The target was a DUF1934 domain-containing protein from Streptococcus.

Target sequence: MLSGRNSKGEVERENSTEIFDKIEKGKKKCETIMKIRMRNQIKLDDQIELIDQIYDVEWTQKGDYHYLLYKNEEKEKVVLKFNADKLTMTRFSKPKSILSFVKDSQHLVAIPTPLGVQQFVTDTQHYHLDVDNQALELHYNLKRADDDQLFASYQMKIEWKEEKIEN

Starting nanobody, numbered sequentially along the chain: QVQLQESGGGLVQAGGSLRLSCTTSGFSIIFFSLSWFRQAPGEEREFVGRIDSSGGSTRYADSVKGRFTISRDNAKNTFYLQMNSLKTEDTAVYYCAADSARNLRFYWGQGTQVTVSS

Predicted structure:
Amino acid sequence: MLSGRNSKGEVERENSTEIFDKIEKGKKKCETIMKIRMRNQIKLDDQIELIDQIYDVEWTQKGDYHYLLYKNEEKEKVVLKFNADKLTMTRFSKPKSILSFVKDSQHLVAIPTPLGVQQFVTDTQHYHLDVDNQALELHYNLKRADDDQLFASYQMKIEWKEEKIEN
Amino acid sequence: QVQLQESGGGLVQAGGSLRLSCTTSGFSIIFFSLSWFRQAPGEEREFVGRIDSSGGSTRYADSVKGRFTISRDNAKNTFYLQMNSLKTEDTAVYYCAADSARNLRFYWGQGTQVTVSS
């Protein structure tokens, strides 16, 4: 629950199960399918790694939040919950992983490692949501909490768009 | 399911050498960094060394620097720990752990025993 609280002091409730059920029921004879494309430039030490991943995705809106639901390459459910100011990524692994990114802000995240649970900080450098073009740009540093040492830097662009399924 | 399996442990005399392997299934190692850890009886698990996902950068705990070498063979989906000039204090269960910066989680195996006799 390290990233489960917001500036209002409330514990945000997860409704991912309901959202995934809705996706399963809504995927009937559809001529189109929505895709999420996640492009990520990762700087680790002096190396740059470019990642380009595409998944089937379901887009839902509730209030001022958007939800993107997909299954990753390991068949785990992932929920992106976001608005103009923040994004929370929940990966339903064992244990569950929660990363929070707040515009111009830092947030703690706990990551299980062979040496025990380690505290990291997401330090968000740039956050821009363009709903009209269905794109989100997120740049952040990941740092160790105990010594503030940079682990990696990320420049991520997330796009989601319907694509026609060829008949 | 991602799986890591260590092998190559055993009994060796002090001053000898041993090579451990860490073989993965369920993912390609190309995008993963790998760390070796060890745990002696009654002690906390400690870092031994790491090789990054690019394959060129390694770093080691001071206690093993100059004696241990980590390498990778992406075609064989395998990481290695070459241990030379072994000492009795190197006796431990050795674990490999793989991680990727893009998904920020670790995978690790059950370990392999290394015993260094005097």

All structures and binding outcomes described here came from computed predictions, not from measurement.

The first candidate combined Ser54→Tyr, Leu104→Val, Arg105→Ile and Phe106→Leu, and was predicted to bind far more weakly than the starting design, which remained the reference. In the binder's CDR3, Arg105 had formed salt bridges with target Glu74 and Glu76, while Leu104 had rested against target Leu99, Ile111 and Leu142. Losing charge and hydrophobic bulk may have hurt, but the candidate could not be placed reliably on the target.

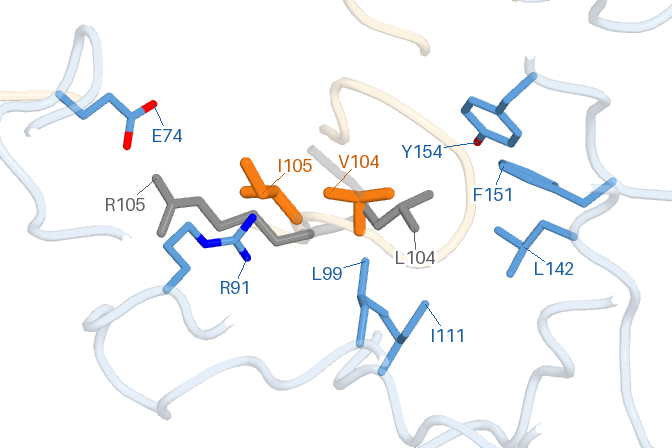
Arg105→Ile and Leu104→Val laid onto the earlier pose near target Glu74, Arg91 and Leu99, with old side chains gray, new ones orange and target residues blue. In every panel, a dashed line is a polar contact in that particular model; only those that persist from model to model count as bonds in the text.

The computed effect of Ser28→Arg, Leu34→Ile, Asp99→Phe and Phe106→Tyr on binding was positive, and this candidate became the reference. Binder Asp99 had only grazed target Phe151, whereas Phe99 packed against Ile111, Leu142 and Phe151, although binder Leu104 lost contact with Ile111. Tyr106 kept the packing on target Thr113 and Pro114, and positions 28 and 34 made no lasting contact. Replacing a carboxylate beside a hydrophobic patch was the likeliest cause, though it was not isolated.

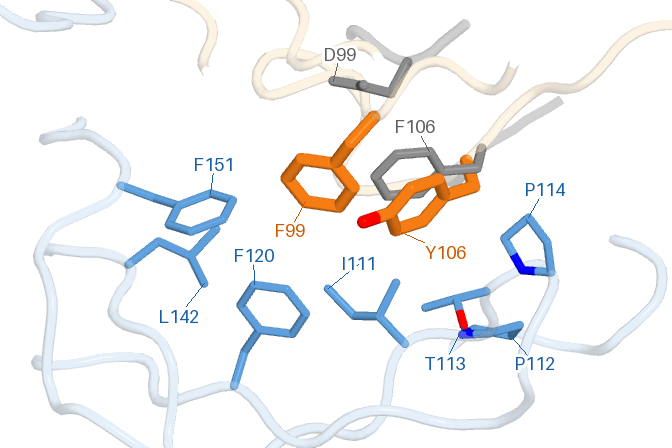
Phe106→Tyr and Asp99→Phe with target Ile111, Thr113, Pro114, Leu142 and Phe151.

After Ile30→Ser, Phe31→His, Asn103→Thr and Leu104→Phe, predicted affinity was about the same, and the reference stood. Phe104 reached further across the target, adding Ile111 and Tyr140, and His31 hydrogen-bonded to target Glu49, but Ser30 gave up packing on Gln47. Thr103 kept the hydrogen bond to target Arg91, which used the binder's backbone.

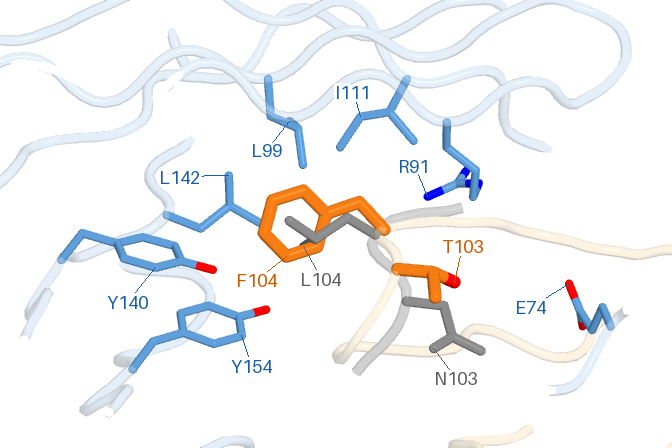
Leu104→Phe and Asn103→Thr with target Arg91, Leu99, Ile111 and Tyr140.

Ile30→Asn alone had essentially no modelled effect and was not retained. The polar side chain only brushed target Gln47, where isoleucine had packed, but binder Phe31 took up that contact, perhaps compensating.

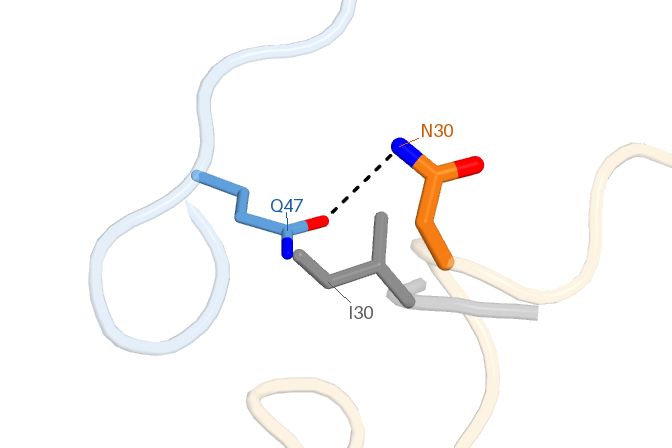
Ile30→Asn beside target Gln47.

Phe32→Leu, compared with the reference, was predicted to enhance affinity and was carried forward. This CDR1 phenylalanine had made no stable contact, whereas leucine settled against target Leu44 and Phe151. Binder Asp52 also gained a salt bridge to target Arg144 and packing on Phe151. The smaller aliphatic side chain probably let CDR1 and CDR2 sit better on this surface.

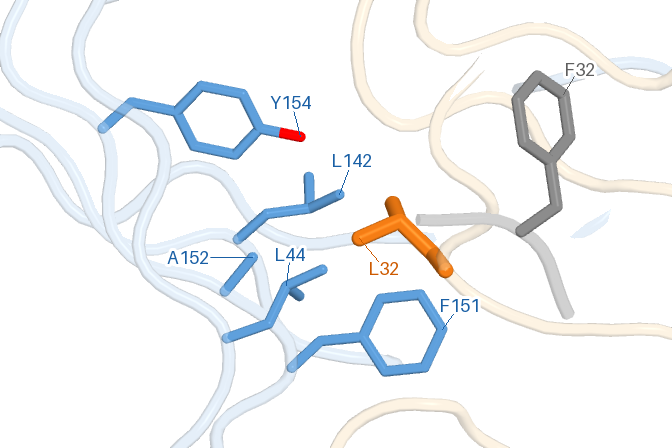
Phe32→Leu with target Leu44, Leu142, Phe151 and Tyr154.

With Ser53→Leu applied, binding was expected to persist roughly unchanged, so the reference was kept. Serine at this CDR2 position had skimmed target Leu44 and Asp45, and leucine merely skimmed Asp45, finding no hydrophobic partner.

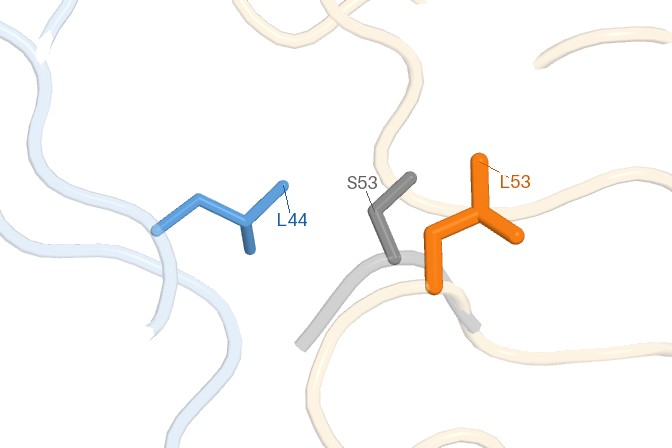
Ser53→Leu near target Leu44.

The predicted effect of Ser100→Ala was neutral, and the reference again stood. Neither side chain at this CDR3 position engaged the target steadily. Contacts were redistributed in CDR1, where Phe31 gained target Leu44 and Gln47 while Leu32 lost Leu44 and Phe151.

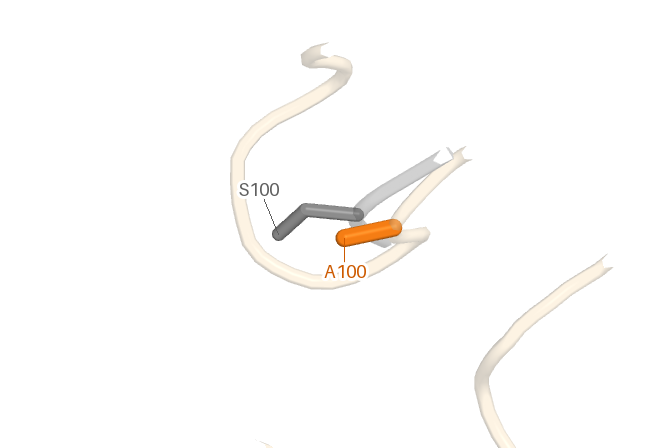
Ser100→Ala, with no target residue near enough to draw.

After Ile30→Arg, Leu32→Tyr, Ala101→Ile and Tyr106→Leu, computed affinity was far lower, and the candidate was dropped. Tyr32 lacked leucine's packing on target Leu44 and Phe151, which Ile101 now covered. The pose moved, breaking the salt bridge from binder Asp52 to target Arg144 and the hydrogen bond from framework Arg45 to the backbone of target Pro114. Added bulk at 32 and 101 may have displaced the binder, and losing the ring at 106 may also have mattered, although Leu106 lay against target Thr113 and Pro114.

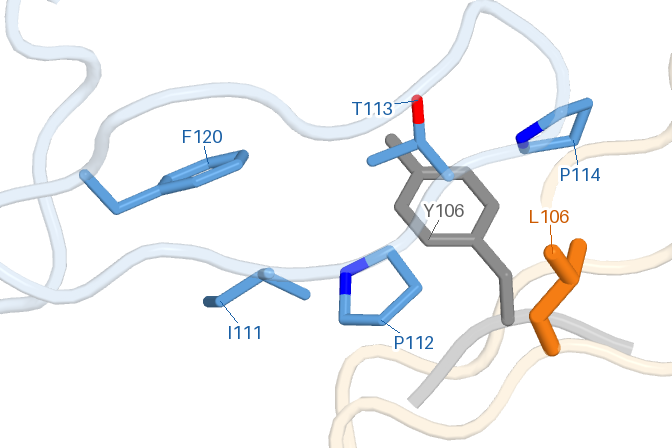
Tyr106→Leu with target Ile111, Thr113 and Pro114.

Together, Ser53→Leu, Ser54→Gly, Phe99→Ile and Ser100→Ala were modelled as favorable and gave the new reference. In a shifted pose, Leu53 reached target Leu44, binder Arg102 formed a salt bridge with Glu49, and binder Leu104 regained Ile111. However, position 54 lost its hydrogen bond to target Asp45, and Ile99 kept only Phe120 among phenylalanine's partners. Since Leu53 and Ala100 had each been neutral alone, the gain probably involved the smaller residues at 54 or 99, perhaps by letting the loops resettle.

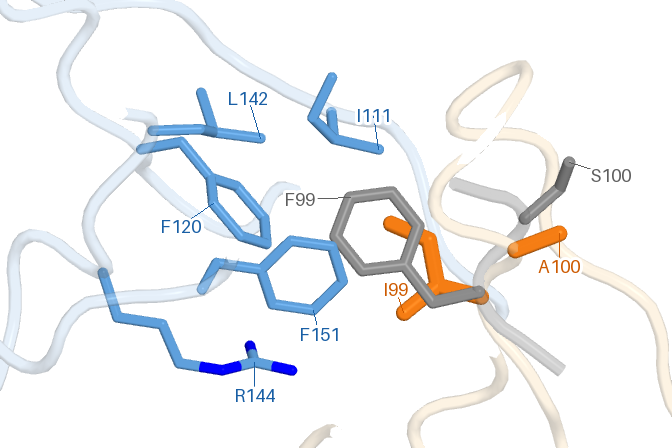
Phe99→Ile and Ser100→Ala with target Ile111, Phe120, Leu142 and Phe151.

Relative to this reference, Arg28→Ser, Ile30→Trp, Ser57→Asn and Leu104→Phe were predicted to reduce affinity and were not kept. Trp30 exchanged target Leu44 for Glu49, Asn57 met Arg144, and Phe104 added Leu142 and Tyr154. These broader contacts did not explain the decline, and Phe104 had appeared earlier in a neutral candidate.

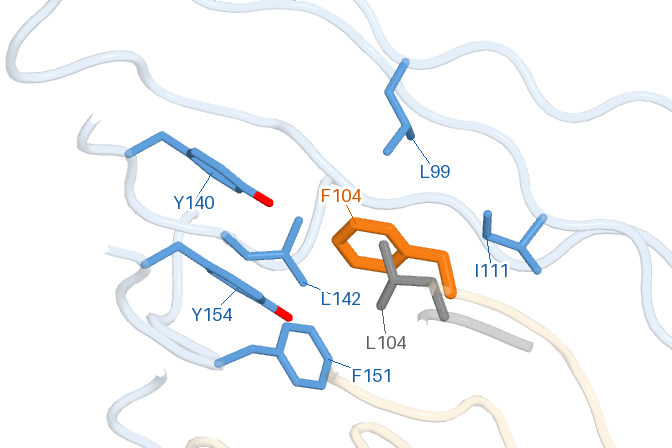
Leu104→Phe with target Leu99, Ile111, Leu142 and Tyr154.

When Leu53→Arg, Arg59→His, Ile99→Glu and Arg102→Ala were applied, binding was expected to weaken greatly, leaving the reference in place. Ala102 lost arginine's salt bridge to target Glu49 and most of its contact with Ile51. Glu99 left target Phe120 and brought a charge against Phe151, probably at a desolvation cost. Either change could have been responsible. In CDR2, Arg53 still packed on target Leu44, and His59 lost only a faint contact with Asp146.

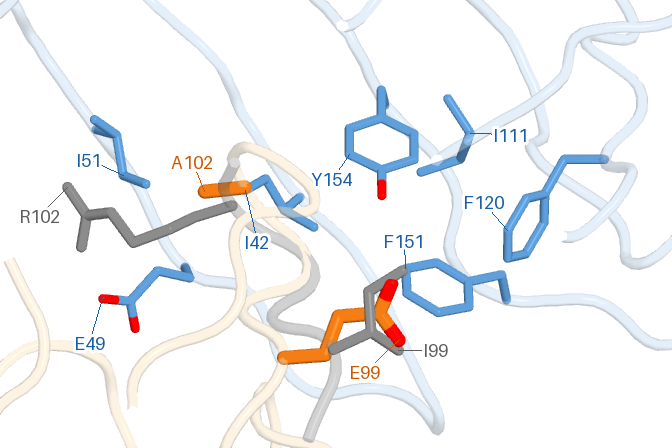
Arg102→Ala and Ile99→Glu with target Glu49, Ile51, Phe120 and Phe151.

The computed effect of Arg28→Thr, Leu53→Asn, Gly54→Ser and Tyr106→Phe was neutral, and none was adopted. Asn53 stayed on target Leu44 and hydrogen-bonded to Gln47, while Ser54 bonded to Gln149 and the Leu150 backbone. Such bonds may have done little more than replace those to water. Phe106 packed as tyrosine had, suggesting that the hydroxyl was dispensable.

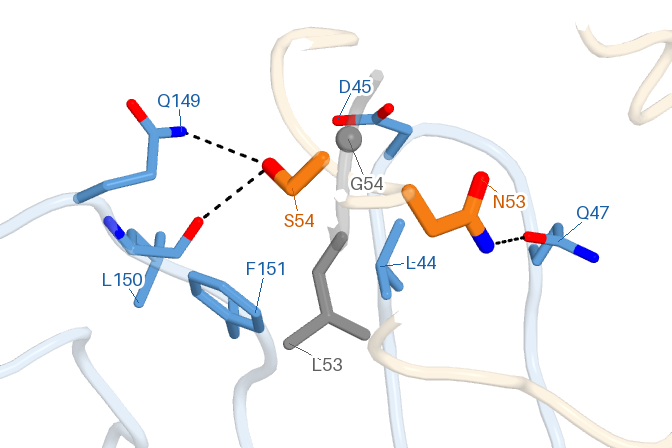
Gly54→Ser and Leu53→Asn, with the old binder laid onto the new pose, near target Leu44, Gln47, Gln149 and Leu150.

After Asp52→Phe, Ser57→His, Leu104→Tyr and Tyr106→Phe, predicted affinity was about the same, and the reference was unchanged. Phe52 traded the salt bridge with target Arg144 for packing on that residue and Phe120, and His57 also leaned on Arg144. Tyr104 kept leucine's hydrophobic partners and hydrogen-bonded to target Tyr140 and Tyr154. These additions may have offset the lost charge pair.

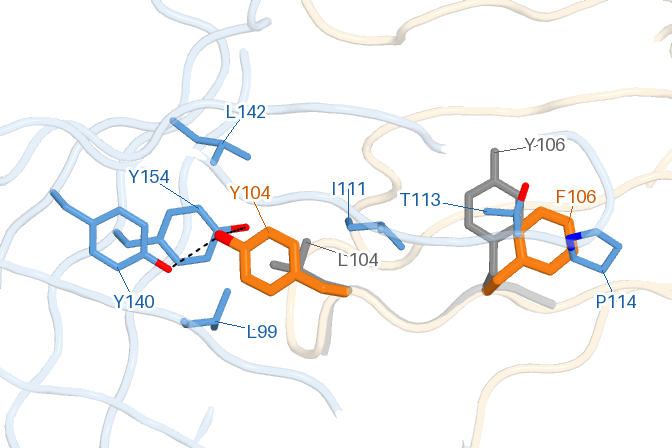
Leu104→Tyr and Tyr106→Phe with target Thr113, Pro114, Tyr140 and Tyr154.

Arg28→Thr, Ile34→Val, Gly54→Ala and Ile99→Phe had no appreciable modelled effect and were set aside. Ala54 packed on target Leu44 and Phe151, where glycine had offered little, and Phe99 contacted Ile111 as well as Phe120. Position 99 thus appeared to accept either hydrophobic side chain.

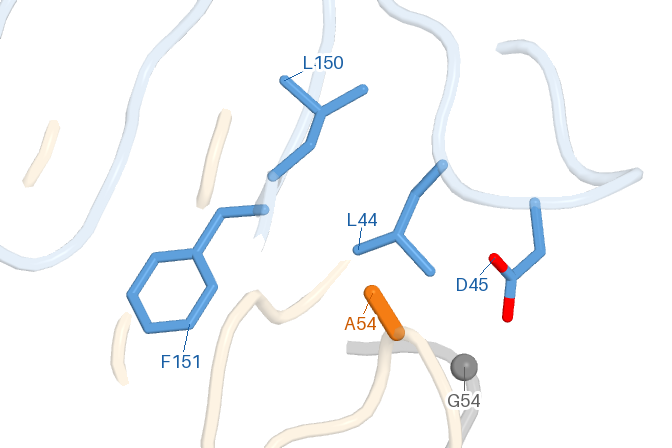
Gly54→Ala with target Leu44, Asp45, Leu150 and Phe151.

Arg50→Thr, Gly54→Val, Leu104→Ile and Arg105→Lys were predicted to roughly preserve the affinity of the reference, which was retained. In an altered pose, Val54 lay against target Leu44, Gln149 and Phe151, and Ile104 added Phe120 and Leu142. Lys105 paired with target Glu74 as well as Glu76, suggesting that positive charge mattered more there than arginine itself.

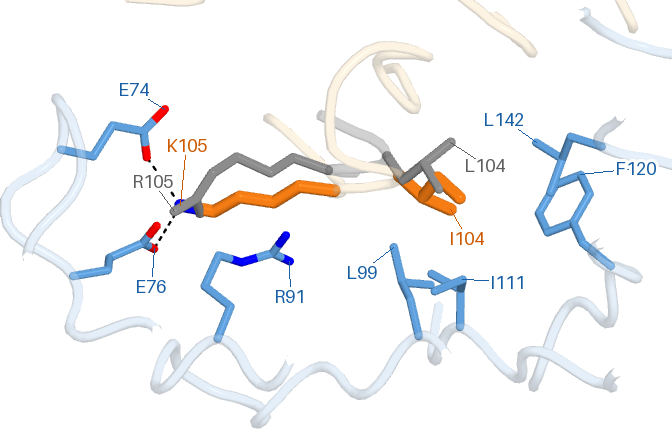
Leu104→Ile and Arg105→Lys with target Glu74, Glu76, Leu99 and Ile111.

The best design overall was the ninth candidate, carrying Ser28→Arg, Phe32→Leu, Leu34→Ile, Ser53→Leu, Ser54→Gly, Asp99→Ile, Ser100→Ala and Phe106→Tyr. It was predicted to bind far better than the starting nanobody, with a confidently modelled interface.

Final sequence: QVQLQESGGGLVQAGGSLRLSCTTSGFRIIFLSISWFRQAPGEEREFVGRIDLGGGSTRYADSVKGRFTISRDNAKNTFYLQMNSLKTEDTAVYYCAAIAARNLRYYWGQGTQVTVSS

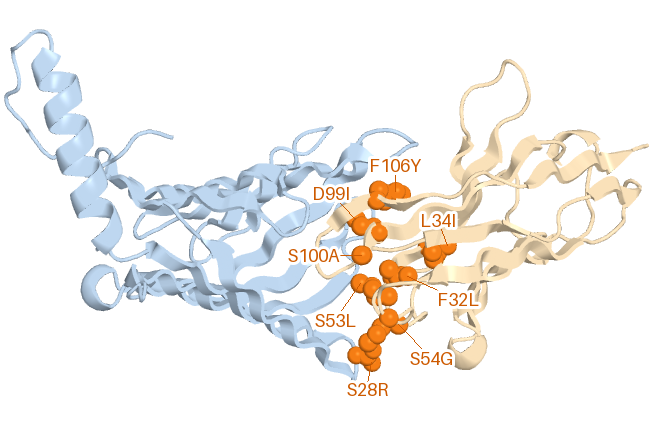
The final complex, with the target pale blue, the binder pale orange and side chains differing from the start as orange spheres.

Overall, the predictions favored a hydrophobic CDR3 supported by positive charges. Binder position 99 suited isoleucine or phenylalanine near target Phe120, and position 104 suited leucine, or a residue at least as large, against Leu99 and Ile111. An aromatic ring at 106 covered target Thr113 and Pro114, while framework Phe37, Arg45, Phe47 and Trp108 enclosed Pro114 and Leu115. Basic residues at 102 and 105 paired with target Glu49 and Glu76, and the backbones of 101 and 103 bonded to Tyr154 and Arg91. Outside CDR3, Leu32 was the only individually demonstrated gain. Ile30 and Leu53 covered target Leu44, and Asp52 paired with Arg144, though these positions tolerated alternatives.

The predictions disfavored candidates with an acid at 99, no charge at 102 or 105, valine at 104, leucine at 106, or added bulk at 32 and 101, although each of these was judged only in combination. Extra contacts alone did not reliably improve predicted binding.